Designing a minibinder against a DinB family protein

The binder covers a largely helical face of a DinB family protein from Actinomycetes, where nonpolar side chains and small residues lie among scattered charges. The binder has 70 residues and meets this surface with two helices.

Target sequence: TTIAWRMAHVIVGVFAMRNHHHFGGPPADPQSWPYAVDAATALRPLDDAYAGWIAGLRALDGPGLARPIGPAEGPWAQRSMAELILHIHREAIHHGAEIALLRDLYLRRLHRKD

Starting binder: DSAREERLRAARDFQYSLQQALNAISGSPFGVTDDDLVELIQRNIRAFDPFFKALKNEAESFARAWERSR

Co-folded model of the target and the binder:
């Protein structure tokens, strides 16, 4: 699995699905997501998903952040929106670290050190 | 590699903000006011932006290099 595929799959699929479920964004399916074949193809959906996510977050007020998530998140339905947001951001950090490790290993191979 | 160092700094700042917010919410289930909750989330959003930009730049660089190697 390429690093571009992992990055696009996780970030877009994670954010885009939640944008759809919670903020009225368009449907997204990470299993049918076209893996990146060039930078423009991969990066615009990523930008759109991020922008939608941030816009949704900035539209929430205190009561909105405190409200239960609802059934879209299954067993998490009774947790607050703030908890969901922090969980999703924690997932982004973990996947970012994985991508960074794979990038470093790939660059070491390219430079004949790996 | 200054790009790697910038990414790591942005990730550390974002993770610190995230952990502060998680600790506040988890440590006091009834002690976080709505205003405090908004502030914690807004602070985390502000830290997220440089992390996301750094990650996107690395993804673009990899996508271009991967395309050339194919």
């Amino acid at each position: 699995t390429t690093i571009a595929w992992r990055m696009a799959h996780v970030i877009v699929g994670v954010f885009a699905m939640r944008n759809h479920h919670h903020f009225g964004g368009p449907p997204a399916d990470p299993q049918s997501w076209p893996y990146a074949v060039d930078a423009a193809t991969a990066l615009r959906p990523l930008d759109d998903a991020y922008a939608g996510w941030i816009a949704g977050l900035r539209a929430l007020d205190g009561p909105g952040l405190a409200r239960p998530i609802g059934p879209a998140e299954g067993p998490w339905a009774q947790r607050s929106m703030a908890e969901l947001i922090l969980h999703i951001h924690r997932e982004a950090i973990h996947h970012g670290a994985e991508i960074a490790l794979l990038r470093d290993l790939y660059l070491r191979r390219l430079h004949r050190k790996d | 590699d200054s790009a790697r160092e910038e990414r790591l700094r942005a990730a550390r700042d974002f993770q610190y903000s995230l952990q502060q917010a998680l600790n506040a919410i988890s440590g006091s289930p009834f002690g976080v006011t709505d205003d405090d909750l908004v502030e914690l989330i807004q602070r985390n959003i502000r830290a997220f932006d440089p992390f996301f930009k750094a990650l996107k730049n690395e993804a673009e660089s990899f996508a271009r290099a991967w395309e050339r190697s194919r």

Every structure and outcome here is a computed forecast of the interface, and none comes from an experiment. All mutations are in the binder. Each trial is made on, and compared with, the current lead, meaning the best design so far.

Trial 1. In helix 1, R7 rests on target A100 and forms a salt bridge with target D104. What does R7->F do? Prediction: Affinity is expected to rise, and this becomes the current lead. F7 gives up the bridge and lies over target G96 and A100. These small residues probably leave room for a flat ring to settle against the helix.

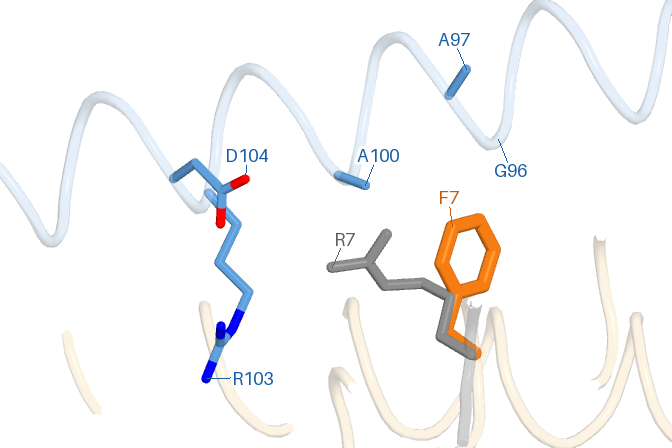
R7->F near target G96, A100 and D104, with the old side chain gray, the new one orange and target residues blue. The close-ups each come from a single predicted structure, whose polar contacts are dashed; the discussion ignores those that don't recur across predictions.

Trial 2. Binder D1 pairs with target R103, Q15 touches target I93, L37 meets target L65 and A82, and L55 covers target G96 and I99. How do D1->W, Q15->F, L37->M and L55->F fare together? Prediction: The variant scores below the current lead and is dropped. M37 adds target A66 and F55 adds target L46, but W1 finds no stable partner. The lost salt bridge or the extra bulk could be responsible.

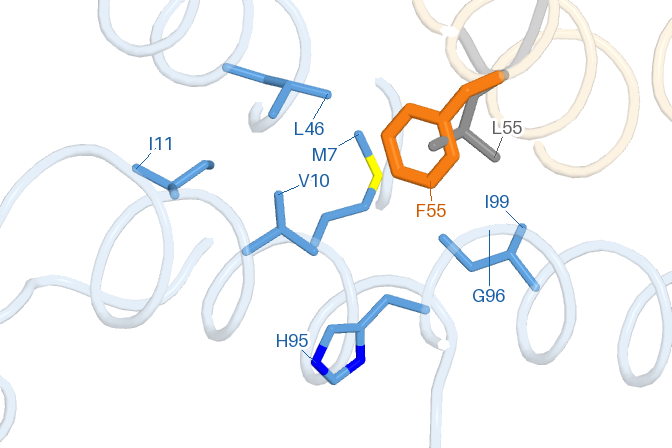
L55->F among target L46, G96 and I99.

Trial 3. Late in helix 2, F62 contacts target T2, I3, R103 and Y106. What follows from F62->Y? Prediction: Predicted binding is improved, so the mutation stays. Y62 trades target T2 for A39, and binder A65 now meets target Y106. A hydroxyl may suit this partly polar site, though no hydrogen bond appears to explain the gain.

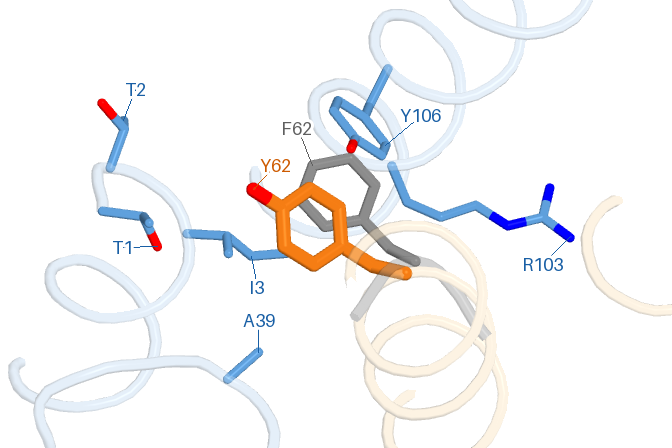
F62->Y beside target I3, A39, R103 and Y106.

Trial 4. N44, in helix 2, hydrogen-bonds to target H89. What is the effect of N44->F? Prediction: The design scores far below the current lead and is discarded. The binder can no longer be placed reliably on the target. Phenylalanine cannot replace the hydrogen bond and may be too large for the space.

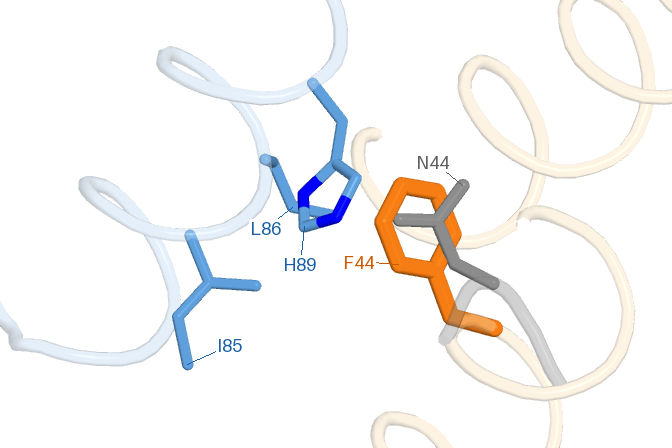
N44->F with target I85, L86 and H89.

Trial 5. Early in helix 1, R4 forms a salt bridge with target D104. How does R4->K compare? Prediction: Predicted binding is essentially unchanged, and R4 remains. Lysine preserves the bridge, though it sits near the like charge of target R108. Either basic side chain seems adequate.

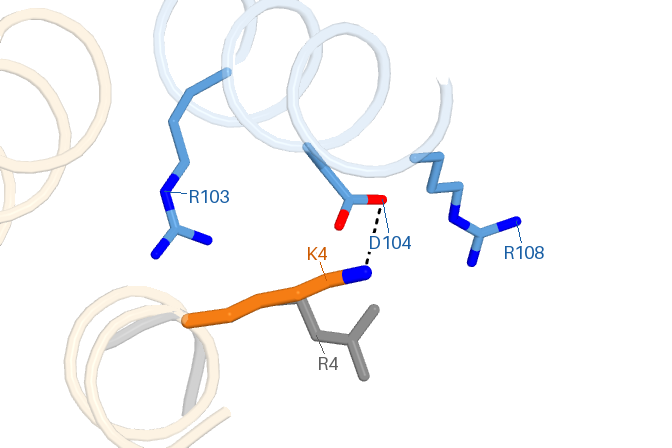
R4->K near target D104 and R108.

Trial 6. L18, in helix 1, lies against target L86, H89 and R90. What comes of L18->I? Prediction: Predicted affinity rises, making this the current lead. I18 keeps the same partners, while binder D34 and L37 gain contacts around target G62, L65 and A66 and some others fade. The different branching may reseat the helices, but the local contacts do not explain the result.

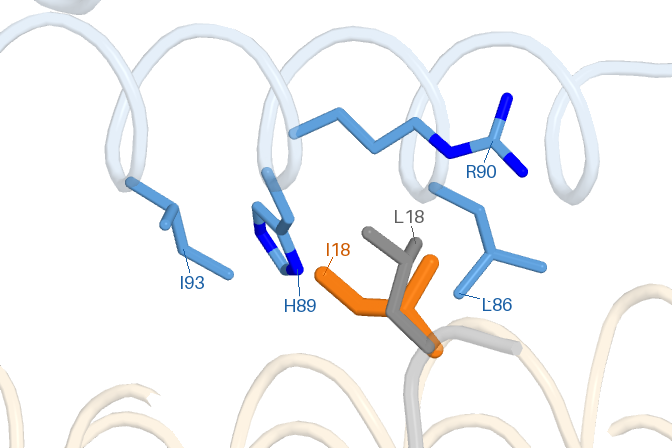
L18->I against target L86, H89 and R90.

Trial 7. F14, a turn earlier, touches target H89 and I93. What happens with F14->L? Prediction: The mutation is predicted to be harmless but brings no gain, so F14 stays. L14 holds on to target I93 alone, suggesting that the ring's contact with H89 is dispensable.

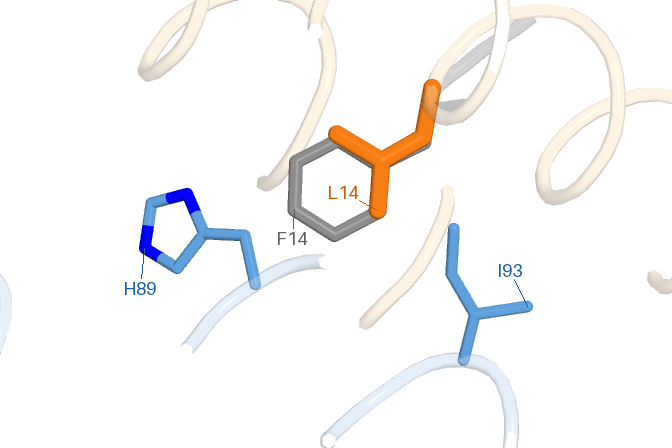
F14->L beside target H89 and I93.

Trial 8. In helix 2, D49 hydrogen-bonds to target Y50. How does D49->E fare? Prediction: It scores level with the current lead and is not adopted. The longer glutamate only grazes target Y50, so that bond probably contributes little.

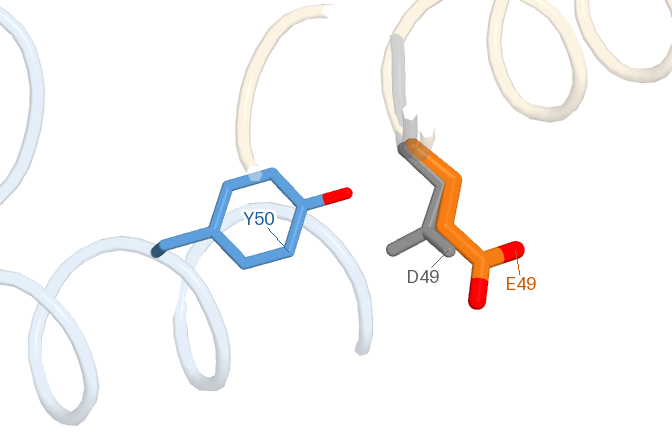
D49->E next to target Y50.

Trial 9. V38, in helix 2, just brushes target D61, G62 and L65. What does V38->L do? Prediction: Expected affinity holds steady, and valine is retained. L38 makes firmer contact with target D61 and L65, but covering more of this loop-side patch apparently earns little.

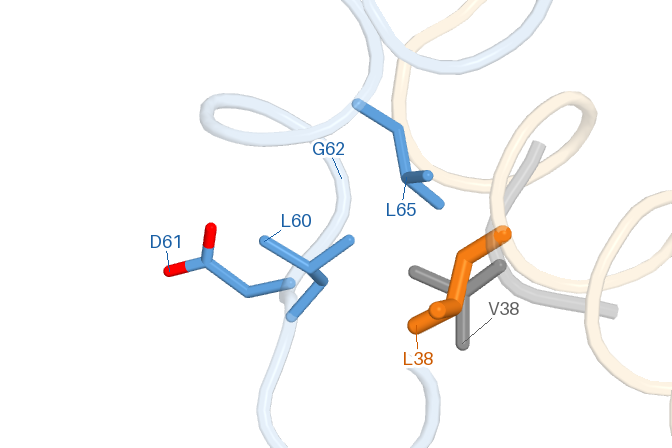
V38->L near target D61, G62 and L65.

Trial 10. In the middle of helix 2, F52 rests against target L46, D47 and Y50. What follows from F52->W? Prediction: Predicted affinity falls, so F52 stays. W52 leaves target D47 and reaches I11 and F15, while binder Y62 and A63 lose target A39 and A40. The larger ring may push the end of the helix out of position.

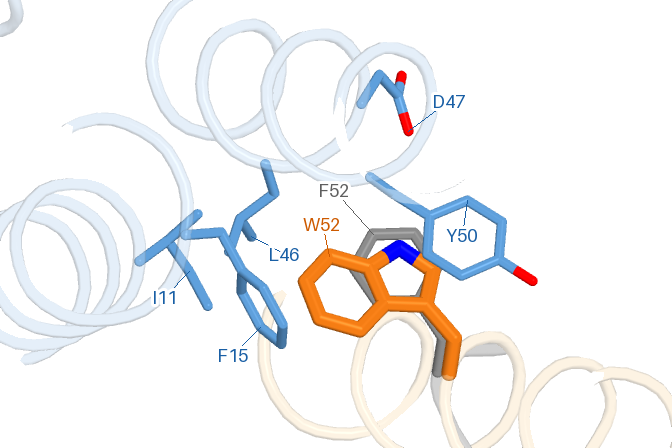
F52->W among target I11, F15, L46 and Y50.

Trial 11. A11, in helix 1, has only glancing contact with target I93. What is the effect of A11->M? Prediction: The mutation is predicted to be harmful and is set aside. M11 does lean on target I93, so the contacts leave the loss unexplained. A long side chain may crowd this spot.

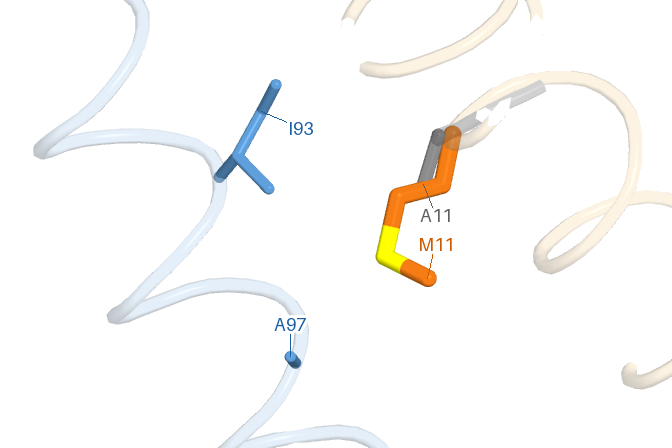
A11->M beside target I93 and A97.

Trial 12. Binder A3 skims target R103, D49 bonds to target Y50, K56 pairs with target D47, and E58 touches target A100 and pairs with R103. What comes of A3->P, D49->E, K56->R and E58->A together? Prediction: The combination scores above the current lead, and all four mutations carry forward. E49 forms a salt bridge with target R58, and R56 keeps the bridge to target D47 while adding L43. A58 still touches its partners, without a bridge, and P3 stays peripheral. No single mutation can be credited, and D49->E alone is neutral in trial 8.

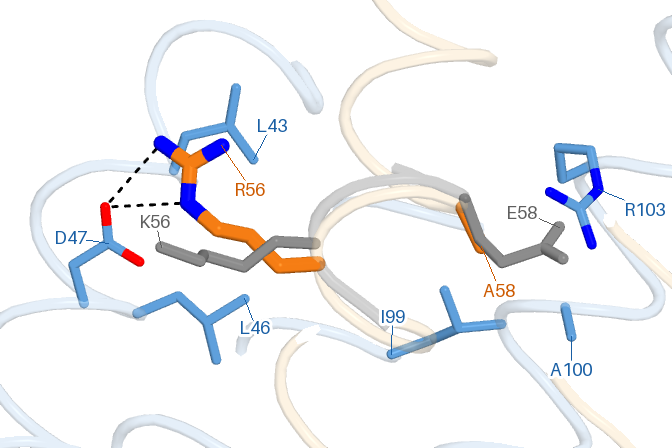
K56->R and E58->A with target L43, D47, A100 and R103.

Trial 13. A21, in helix 1, sits against target L86. How does A21->G compare? Prediction: Predicted binding is about the same, and alanine remains. G21 nearly loses target L86, but binder I18, I25 and I41 pick up contacts that may compensate.

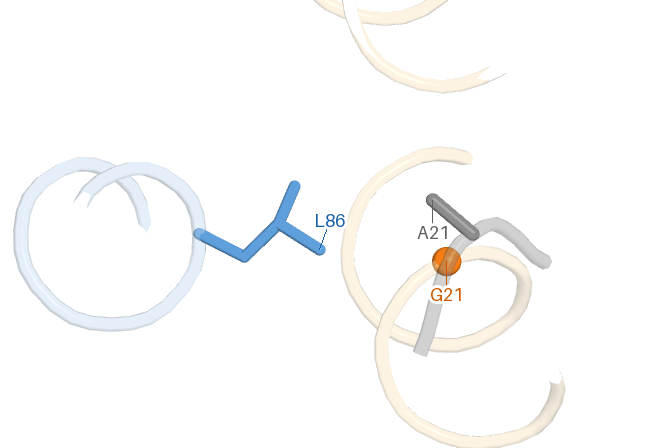
A21->G next to target L86.

Trial 14. Binder F52 touches target L46 and Y50, L55 covers target G96 and I99, and A65 and W66 meet target Y106. What happens with F52->L, L55->Q, A65->G and W66->L? Prediction: The set is expected to reduce affinity sharply and is dropped. L52 shifts to target Y50 and I54, and Q55 leaves its nonpolar patch to hydrogen-bond with target Y50. L66 keeps target Y106, whereas G65 loses it. Weaker hydrophobic packing is a plausible cause, though the mutations cannot be separated.

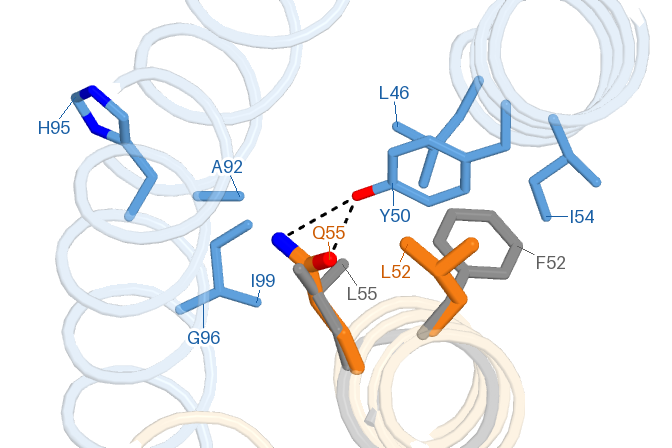
L55->Q and F52->L near target L46, Y50, G96 and I99.

Trial 15. L22, in helix 1, contacts target L86. What does L22->W do? Prediction: It scores about even with the current lead and is not kept. W22 spreads across target E83, L86 and R90. There seems to be room here, but the charged surroundings may offer a large ring little reward.

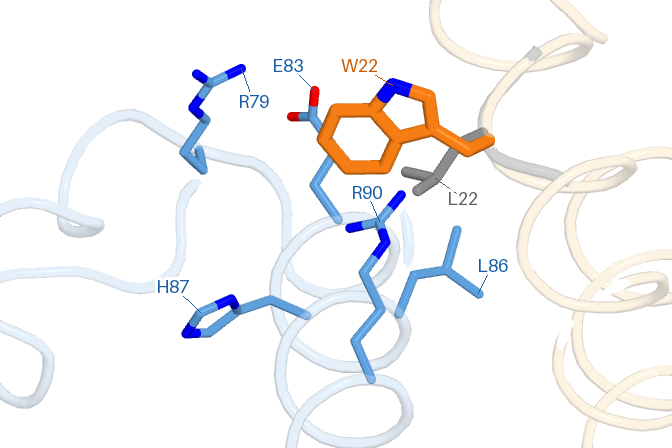
L22->W over target E83, L86 and R90.

Trial 16. A59, in helix 2, nestles against target M7. What follows from A59->L? Prediction: Predicted binding is reduced, so A59 stays. L59 adds target L43 and I99, but binder A58 loses target A100 and binder A65 loses target Y106. Leucine probably wedges apart a close fit.

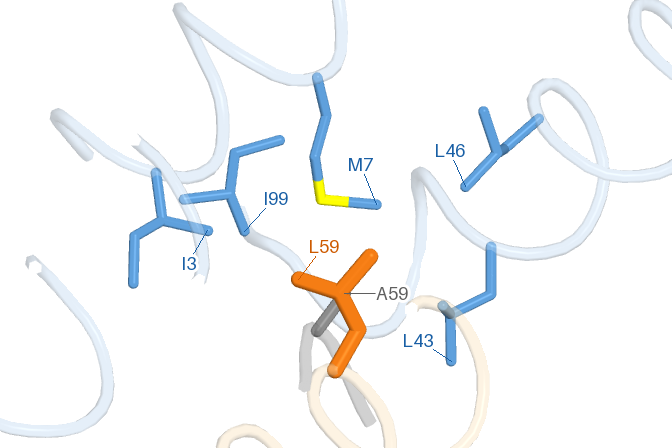
A59->L among target M7, L43 and I99.

Trial 17. Binder V38 brushes target D61, G62 and L65, and I41 contacts target L65, A82 and L86. Binder R56 touches target L43 and pairs with D47, while A58 meets target A100 and R103. How do V38->H, I41->V, R56->V and A58->D fare? Prediction: Predicted affinity falls steeply, and none is retained. H38 settles on target D61 and L65, and D58 bridges to target R103. However, V41 keeps only target L65, and V56 loses the bridge to target D47. These losses may outweigh the gains, though no one mutation can be blamed.

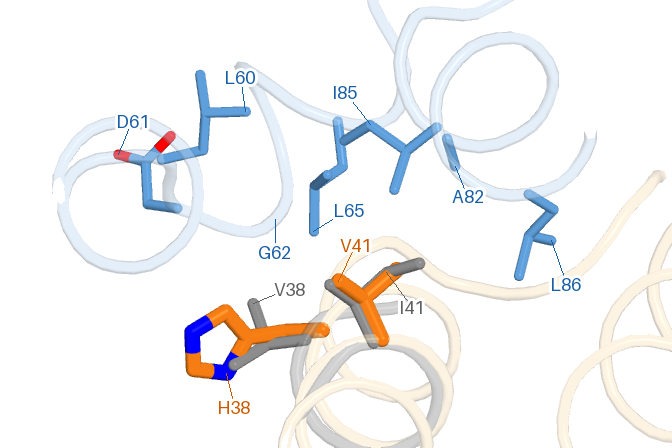
I41->V and V38->H near target D61, L65, A82 and L86.

Trial 18. V38 still only skirts target D61, G62 and L65. What does V38->L do now that the mutations of trial 12 are present? Prediction: Predicted binding is again unchanged, and V38 remains. Leucine reaches target D61 and L65 as before, supporting the idea that this position accepts either residue.

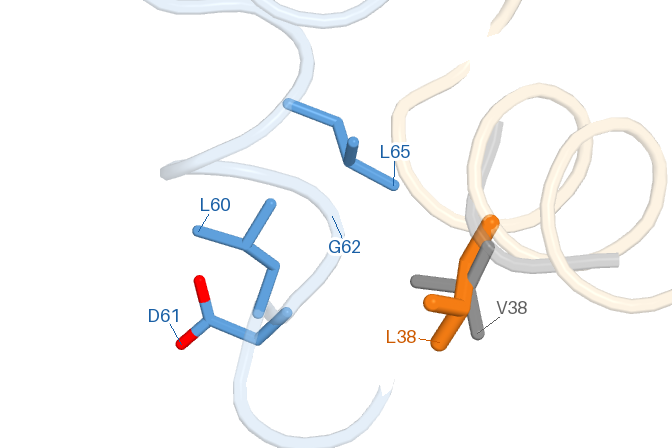
V38->L beside target D61 and L65.

Trial 19. Binder F7 covers target G96, A97 and A100, and F14 touches target H89 and I93. Binder I45 meets target I54, L57 and R58, and F52 contacts target L46 and Y50. What comes of F7->Y, F14->M, I45->Y and F52->H? Prediction: The variant scores far below the current lead and is discarded. Y7 hydrogen-bonds to the backbone of target I93 and A97, and H52 to target D47. M14 keeps its partners, while Y45 loses target I54. Burying polar groups at nonpolar sites may cost more than the bonds repay, but the individual effects are unresolved.

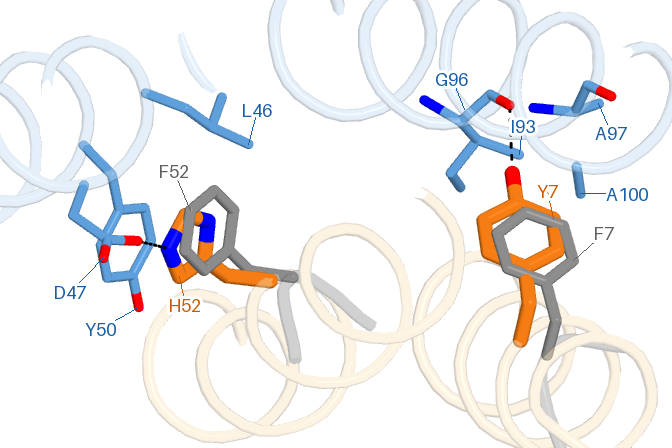
F7->Y and F52->H with target L46, D47, Y50, I93 and A97.

The best design overall comes from trial 12 and carries A3->P, R7->F, L18->I, D49->E, K56->R, E58->A and F62->Y. It scores far above the start, and its interface is predicted with confidence.

Final binder: DSPREEFLRAARDFQYSIQQALNAISGSPFGVTDDDLVELIQRNIRAFEPFFKALRNAAESYARAWERSR

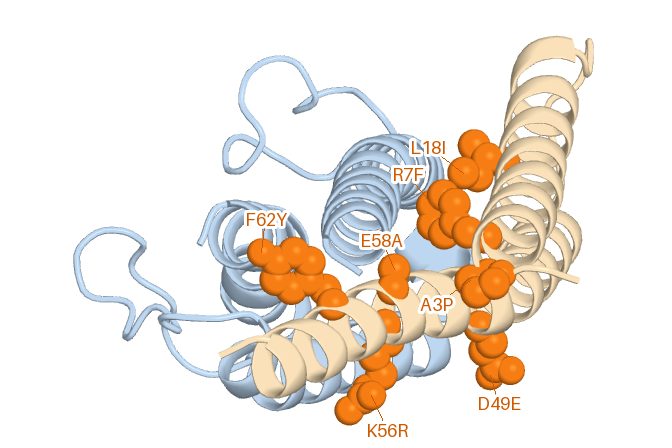
The final complex, with the target pale blue, the binder pale orange and side chains that differ from the start as orange spheres.

So what does this target want? The predictions favor a nonpolar interface with carefully sized side chains. Single mutations support phenylalanine at binder position 7 over target G96 and A100, isoleucine at 18 against target L86, H89 and R90, and tyrosine at 62 by target I3 and Y106. They also favor keeping N44 for its bond to target H89, F52 against target L46 and Y50, and small residues at binder positions 11 and 59.

Binder I41, I45, F48 and L55 complete the modelled hydrophobic core, while binder R4, E49 and R56 pair with target D104, R58 and D47, although most of these are never tested alone. Binder positions 14, 21, 22 and 38 tolerate the single swaps tried. The predictions argue against extra bulk at 11, 44, 52 and 59 and, less certainly, against polar or shortened side chains in the core. New contacts alone are no guarantee of higher predicted affinity.